User: What surface does this antibody Fv cover on its target, a GreA/GreB transcription elongation factor N-terminal domain protein?
Target: MTTILTVEGVKKIKEELEYVISSKLLEVEQRLELIRKHGGDIKDATEERDFYKGRIPYLENMLATAKIVGRE
Starting Fv: VH: EVQLVESGGGLVQPGGSLRLSCAASGFSVSRDTVHWVRQAPGKGLEWVASISLDFDALSYADSVKGRFTISADTSKNTAYLQMNSLRAEDTAVYYCARQPSPKSRPKYSSPIDYWGQGTLVTVSS VL: DIQMTQSPSSLSASVGDRVTITCRASQSIGNMLAWYQQKPGKAPKLLIYSASSLESGVPSRFSGSRSGTDFTLTISSLQPEDFATYYCQQNLLPPLTFGQGTKVEIK

Predicted structure:
């Protein structure tokens, strides 16, 4: 499988990857920790965590398989 | 309501070319990913190519790399598959299908959730 | 590539039977698996996403489950309209890959 990205596409994927790792996944893992300690409905937070965990390898694979194109 | 409509299939000789279209409604091809997935007669489903315009990303299966080109025209909300150097093994029904971005689906999930009806491509001597 | 091995390749069952179809991933995919139903001459239809979540409008007799890299689609009481071929599909990593399909025939 080959992915074709522009320089701007690489930047957007890296920005999304940083956002997912440094903000969303970190926040949702902390929220799950609190629910485990204090109780509450874990379903929505679990689904959110699983979604962001799946996005990381997906985005990383796009970068890893990329052929970068753009203006010279 | 989400709909995808494929067109452009037909009979073509080996080495020939066809251009498939995927007219989308109910979502934006600039926001969601559009896939082409094919199914040879009596066979299973095989992913072919994808376009994700929010990342300026095009992806191709090894079986079609260098021969097929995926593109989109956002003004027509339509994706395209240009198929060149066609071979007998490219004979299939070609589906276009949507994979939503998180912004397009209310739950945190990203399955391929809508498919077009398919268009038949026959490559025969 | 992540390979999806689906079994059985076909089965015959009576209306009202409990039907189970399995799919095994060649490596861990978490819950990143969907089940599709395809009737002859028609496009695939999403039944289950995220391994066990029922798509809106899909009858509750359909369910999905996961144990490690083994995934199961269950039809609790087979209906005549459930004649179809069923496919699993992983969406953890490109290339997106499908099982080879299971054809369900009603006796």
């Amino acid at each position: 499988m080959t992915t074709i990205l522009t320089v701007e596409g690489v930047k957007k994927i890296k920005e999304e990857l940083e956002y997912v790792i440094s903000s969303k996944l970190l926040e949702v893992e902390q929220r799950l920790e609190l629910i485990r300690k204090h109780g509450g409905d874990i379903k929505d937070a679990t689904e959110e965590r699983d979604f962001y965990k799946g996005r990381i390898p997906y985005l990383e694979n796009m970068l890893a398989t990329a052929k970068i194109v753009g203006r010279e | 309501e989400v709909q995808l409509v494929e067109s452009g299939g037909g009979l073509v000789q080996p080495g020939g070319s066809l251009r498939l279209s995927c007219a989308a409604s109910g979502f934006s091809v600039s926001r969601d990913t559009v896939h082409w997935v094919r199914q040879a007669p009596g066979k299973g489903l095989e992913w072919v190519a994808s376009i994700s315009l929010d990342f300026d990303a095009l992806s191709y299966a090894d079986s079609v790399k260098g021969r097929f080109t995926i593109s989109a025209d956002t003004s027509k909300n339509t994706a395209y598959l240009q198929m060149n150097s066609l071979r007998a093994e490219d004979t299939a029904v070609y589906y276009c299908a949507r994979q939503p971005s998180p912004k397009s689906r209310p739950k945190y999930s990203s399955p391929i959730d809508y498919w077009g009806q398919g268009t038949l491509v026959t490559v025969s001597s | 590539d992540i390979q999806m091995t689906q079994s059985p390749s076909s089965l015959s069952a009576s209306v009202g039977d409990r039907v189970t179809i399995t799919c095994r991933a060649s490596q861990s995919i978490g819950n990143m698996l969907a089940w599709y139903q395809q009737k002859p001459g028609k496009a695939p239809k999403l039944l289950i996403y995220s391994a066990s979540s029922l798509e809106s409008g899909v009858p509750s007799r359909f369910s999905g489950s996961r144990s490690g890299t083994d995934f199961t689609l269950t039809i609790s009481s087979l209906q005549p309209e459930d004649f179809a071929t069923y496919y699993c599909q992983q969406n953890l990593l490109p290339p997106l890959t499908f099982g080879q399909g299971t054809k369900v025939e009603i006796k």

Expert: It covers the target's first strand, around Thr2 to Ile4, and helical faces spanning Lys12 to Glu16 and Glu47 to Asn61. Numbering is sequential along each chain, not an antibody scheme. All structures and binding effects here are model predictions, presumably reasonable but unmeasured.

User: Against the starting design as reference, what about heavy-chain Tyr108 to Leu and light-chain Ser53 to Trp? The tyrosine rests on target Glu48, Phe51 and Tyr52; the serine grazes Glu47.

Expert: This variant underperforms in silico. Leucine reaches only target Glu47, while tryptophan meets Lys43 and Glu47. Losing the ring against the target's aromatic patch probably matters.

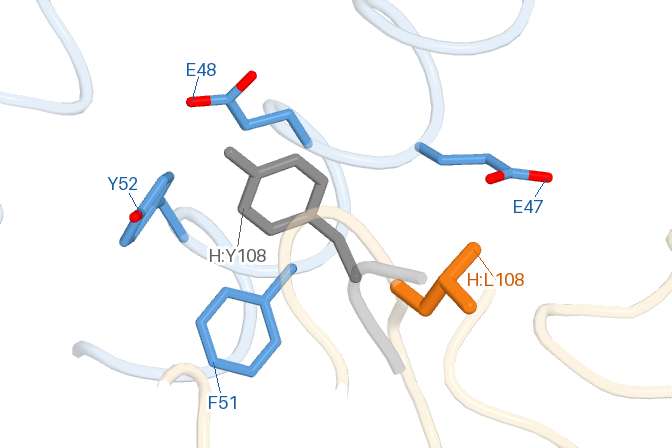
Heavy-chain Tyr108 to Leu by Glu47, Glu48, Phe51 and Tyr52, with the old side chain gray, the new orange and the target blue. These views use one predicted model apiece and draw its polar contacts as dashes; the text counts only contacts that most of the models share.

User: And heavy-chain Phe55 to Thr, Leu58 to Tyr, Tyr108 to Asn and Ser110 to Ile? The phenylalanine nestles among target Lys12, Ile13, Glu16 and Leu59; the leucine touches Ile4, and the serine brushes Phe51.

Expert: Predicted affinity decreases. Threonine keeps only target Ile13, and asparagine hardly engages. Isoleucine gains Phe51, apparently too little to replace the lost aromatic packing.

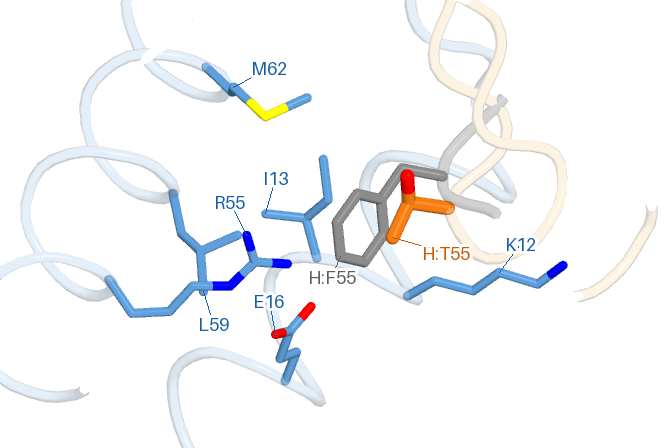
Heavy-chain Phe55 to Thr near target Lys12, Ile13, Glu16 and Leu59.

User: Heavy-chain Phe55 to Asn and Pro102 to Gly, with light-chain Ser53 to Arg? The proline lies against target Phe51.

Expert: It comes out far behind in the prediction, with no reliable binding arrangement. Stripping nonpolar contacts and loosening the loop are plausible causes.

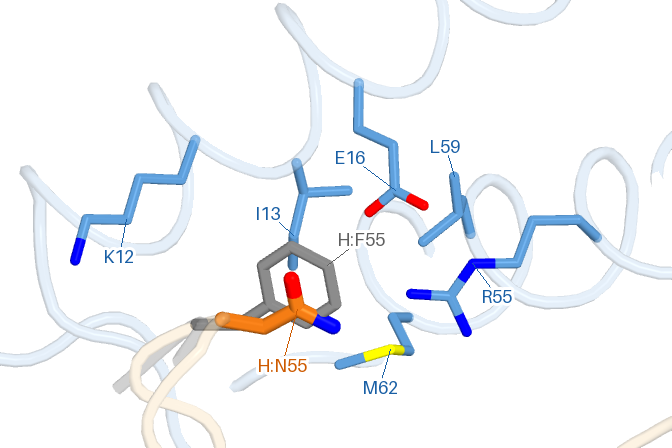
Heavy-chain Phe55 to Asn near target Lys12, Ile13, Glu16 and Leu59.

User: Heavy-chain Ser52 to Asn, Pro102 to Glu and Tyr108 to Phe? The serine has no lasting target contact.

Expert: The variant outperforms in silico and becomes the reference. Phenylalanine preserves the tyrosine's contacts, suggesting the hydroxyl is dispensable. Glutamate keeps target Phe51 and hydrogen-bonds to Tyr52, which may outweigh repulsion from nearby Glu16. Asparagine stays clear of the target.

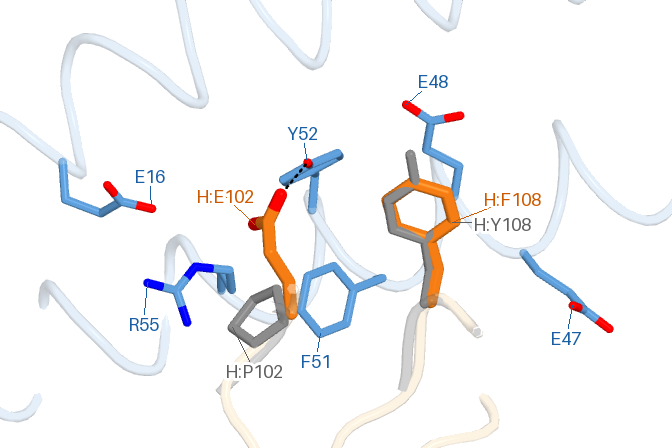
Heavy-chain Tyr108 to Phe and Pro102 to Glu near target Glu16, Phe51 and Tyr52.

User: Heavy-chain Glu102 to Asp, with light-chain Leu92 to Met and Leu93 to Pro? The first leucine touches target Gly54, the second Pro57 and Asn61.

Expert: Together they are predicted to impair binding. Aspartate loses the bond to target Tyr52, perhaps being too short. Proline gives up Pro57, although methionine picks it up.

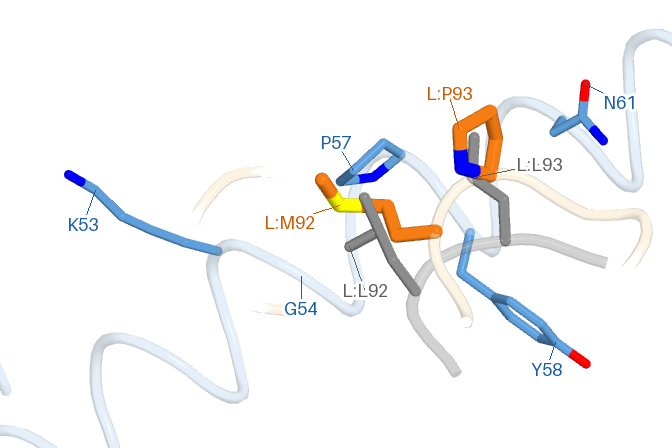
Light-chain Leu92 to Met and Leu93 to Pro near target Gly54, Pro57 and Asn61.

User: Light-chain Met32 to Asn and Pro94 to Leu? The methionine makes no consistent contact; the proline meets target Met1, Tyr58 and Asn61.

Expert: Predicted affinity increases, making this the reference. Leucine retains target Met1 and Tyr58, and its backbone hydrogen-bonds to Asn61. Replacing proline frees a backbone NH, which may help, though asparagine, now skimming Gly54, could contribute.

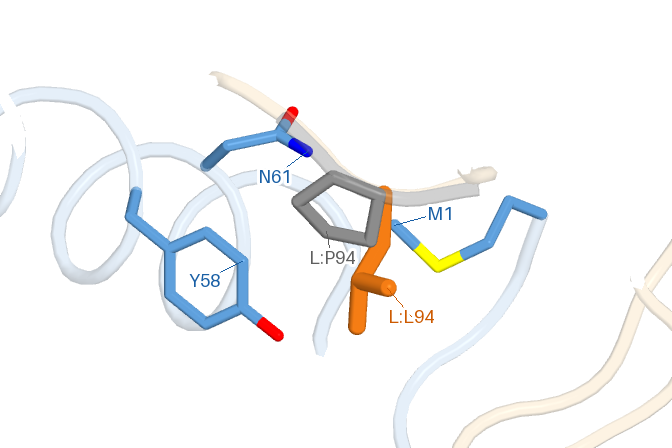
Light-chain Pro94 to Leu near target Met1, Tyr58 and Asn61.

User: Heavy-chain Asp56 to Thr and Ser109 to Gly, with light-chain Asn32 to Phe and Leu93 to Tyr? The aspartate grazes target Ile4 to Thr6, the serine Phe51.

Expert: It underperforms badly in silico. Yet threonine bonds to target Thr6, phenylalanine covers Phe51 and Gly54, and tyrosine adds Tyr58. These contacts don't explain the drop.

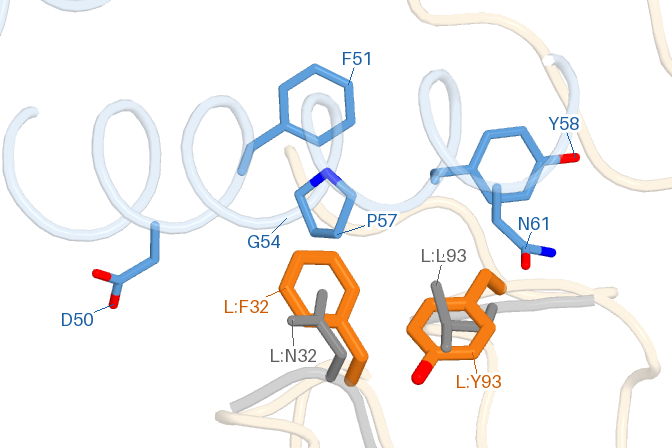
Light-chain Leu93 to Tyr and Asn32 to Phe near target Phe51, Gly54, Pro57 and Tyr58.

User: Heavy-chain Ser59 to Arg and Ser110 to Gly, with light-chain Leu93 to Ile? The first serine hydrogen-bonds to target Thr3.

Expert: Predicted affinity decreases sharply. Arginine keeps that bond and reaches target Met1, Asn61 and Met62, but heavy-chain Phe108 loses target Glu48 and Tyr52. The added bulk may shift the whole fit.

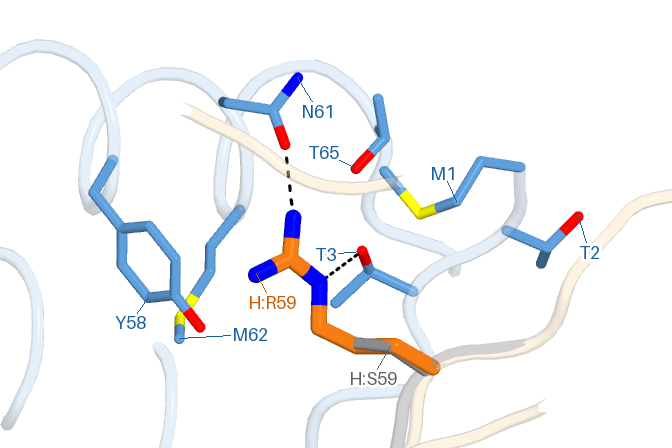
Heavy-chain Ser59 to Arg near target Met1, Thr3, Asn61 and Met62.

User: Heavy-chain Asp54 to Tyr, Gln99 to Leu and Ser109 to Phe, with light-chain Leu92 to Val? The aspartate has a backbone hydrogen bond with target Lys12, and the glutamine bonds to Tyr58.

Expert: This comes out behind in the prediction. The new rings meet target Lys12 and Phe51, while valine trades Gly54 for a backbone bond with Tyr58. Losing glutamine's hydrogen bond may be the cost.

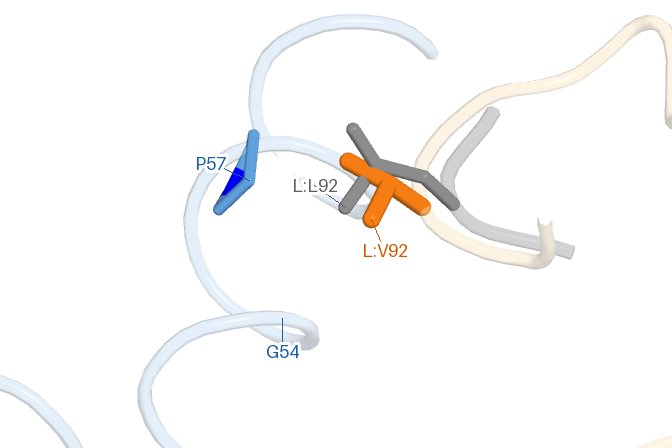
Light-chain Leu92 to Val near target Gly54 and Pro57.

User: Heavy-chain Asp54 to Gly, Pro106 to Ser, Ser109 to Ile and Pro111 to Ala? Neither proline holds a target contact.

Expert: These are predicted to improve binding and give the new reference. None of the new residues makes much contact, but heavy-chain Glu102 gains a salt bridge with target Arg55, and light-chain Tyr49 bonds to target Glu47. Removing the prolines may let the loop settle differently.

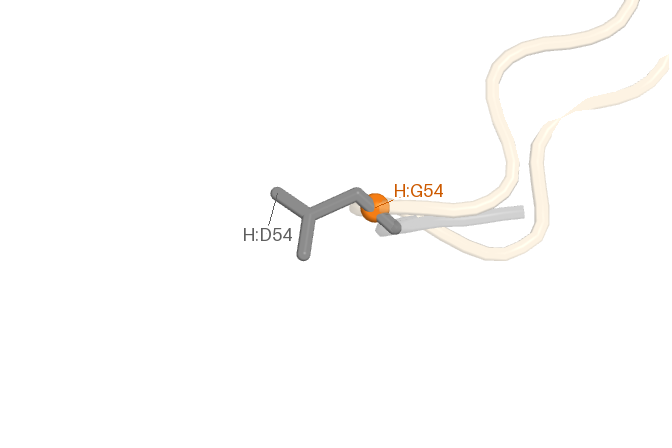
Heavy-chain Asp54 to Gly, with no target residue close enough to draw.

User: Heavy-chain Lys107 to Ser and Ile109 to Met? They skim target Glu47 and Phe51, respectively.

Expert: Predicted affinity is essentially unchanged, so the reference stays. The replacements touch just as lightly, suggesting tolerant, peripheral positions.

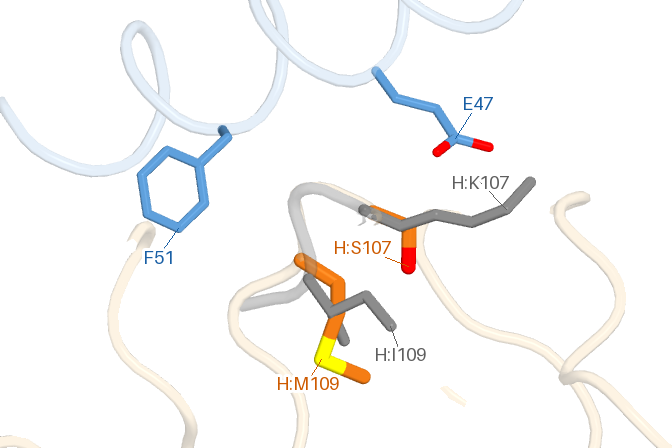
Heavy-chain Lys107 to Ser and Ile109 to Met near target Glu47 and Phe51.

User: Heavy-chain Ser59 to Asp and Lys107 to Ile, with light-chain Ser50 to Asn? The light-chain serine sits clear of the target.

Expert: The variant underperforms in silico. Aspartate still bonds to target Thr3, and the others only brush Glu47. The salt bridge to target Arg55 disappears, a possible cause.

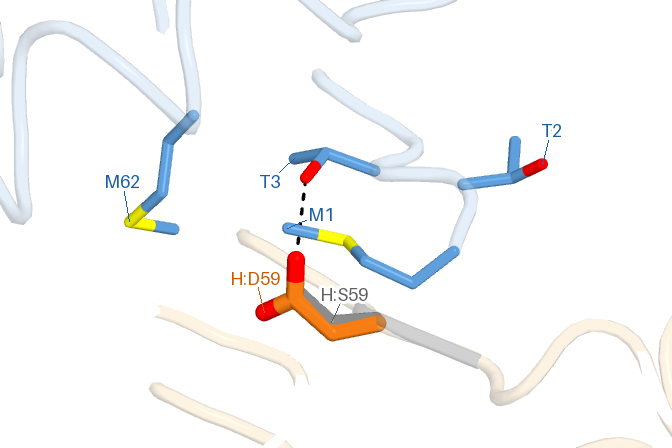
Heavy-chain Ser59 to Asp near target Thr3 and Met62.

User: Heavy-chain Phe55 to Tyr, Leu58 to Ile and Pro100 to Glu, with light-chain Asn31 to Leu? The leucine pairs backbones with target Ile4, the proline grazes Phe51, and the asparagine bonds to Asp50.

Expert: It falls far behind in the prediction. Backbone pairing survives, and tyrosine bonds to target Glu16 and Arg55 but stops packing against Lys12. Leucine cannot hydrogen-bond to Asp50, and light-chain Tyr49 leaves target Glu47. These losses may add up.

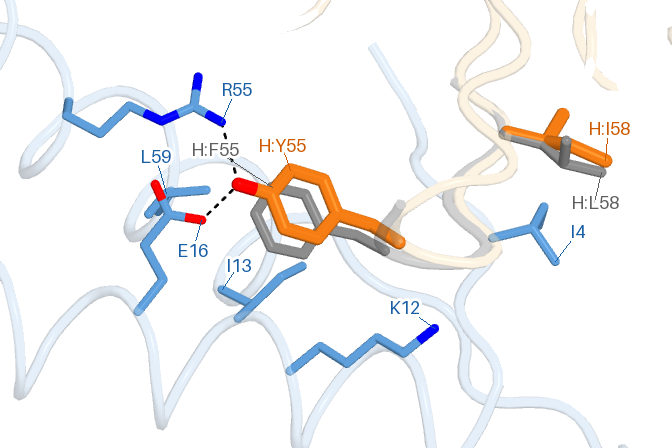
Heavy-chain Phe55 to Tyr and Leu58 to Ile near target Ile4, Glu16 and Arg55.

User: Heavy-chain Phe55 to Lys, Phe108 to Val and Ser110 to Val, with light-chain Pro95 to Lys? The serine now rests on target Phe51, the proline on Met1.

Expert: Predicted affinity decreases steeply, and the model cannot place the antibody with confidence. Removing both rings and putting charges on nonpolar patches probably explains it.

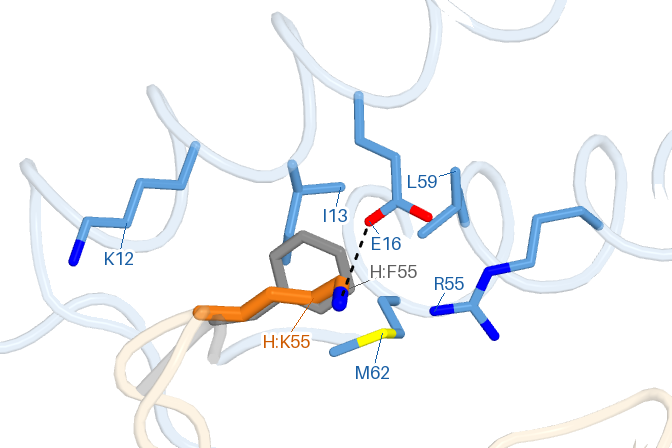
Heavy-chain Phe55 to Lys near target Lys12, Ile13, Glu16 and Leu59.

User: Heavy-chain Phe108 to Asn and Ser110 to Arg, with light-chain Ser53 to Trp and Pro95 to Leu? The light-chain serine now bonds to target Glu47.

Expert: They are predicted to impair binding severely. Arginine bonds to the backbone of target Gly54 and tryptophan to Asp50, but asparagine loses Tyr52, and the Arg55 salt bridge breaks. The new contacts seem unable to replace the ring and charge pair.

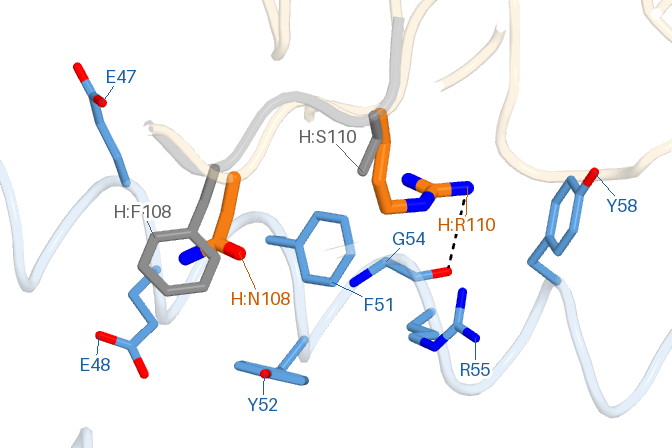
Heavy-chain Phe108 to Asn and Ser110 to Arg near target Phe51, Tyr52, Gly54 and Arg55.

User: Heavy-chain Ser59 to Tyr and light-chain Leu94 to Phe? The serine bonds to target Thr3; the leucine meets Met1, Tyr58 and Asn61.

Expert: This pair underperforms by a wide margin in silico. Phenylalanine keeps leucine's contacts, while tyrosine trades the hydrogen bond for packing against target Thr3 and Met62. Two rings may crowd this corner.

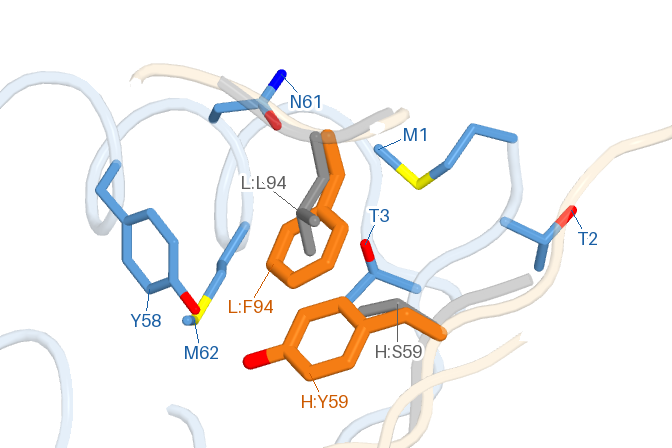
Light-chain Leu94 to Phe and heavy-chain Ser59 to Tyr near target Met1, Thr3, Tyr58 and Met62.

User: Which design is best overall, and what does this target want?

Expert: The reference that introduced heavy-chain Gly54 is best, far ahead of the start in the prediction.
Final Fv: VH: EVQLVESGGGLVQPGGSLRLSCAASGFSVSRDTVHWVRQAPGKGLEWVASINLGFDALSYADSVKGRFTISADTSKNTAYLQMNSLRAEDTAVYYCARQPSEKSRSKFISAIDYWGQGTLVTVSS VL: DIQMTQSPSSLSASVGDRVTITCRASQSIGNNLAWYQQKPGKAPKLLIYSASSLESGVPSRFSGSRSGTDFTLTISSLQPEDFATYYCQQNLLLPLTFGQGTKVEIK

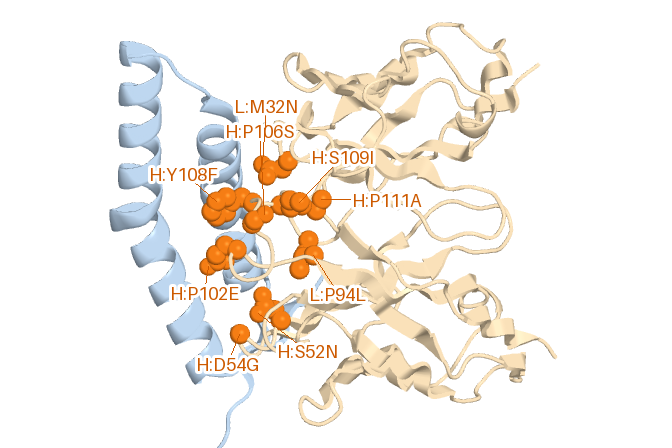
The final complex, with the target pale blue, the binder pale orange and changed side chains as orange spheres.

Expert: The predictions favor heavy-chain Phe55 against target Ile13 and Leu59, an aromatic ring at heavy-chain 108 over target Phe51 and Tyr52, and heavy-chain Glu102 reaching target Arg55. Heavy-chain 58 and 60 pair backbones with the target's strand, with a small, neutral hydrogen-bonding residue between them. Light-chain leucines at 92 to 94 suit the surface around target Pro57 and Tyr58, while polar light-chain Asn31, Tyr49 and Ser53 serve target Asp50 and Glu47.

The predictions disfavor losing either heavy-chain ring, adding bulk at heavy-chain 59, and replacing light-chain Leu93. Extra contacts alone are a poor guide, and because the changes come in groups, each position's role remains an inference.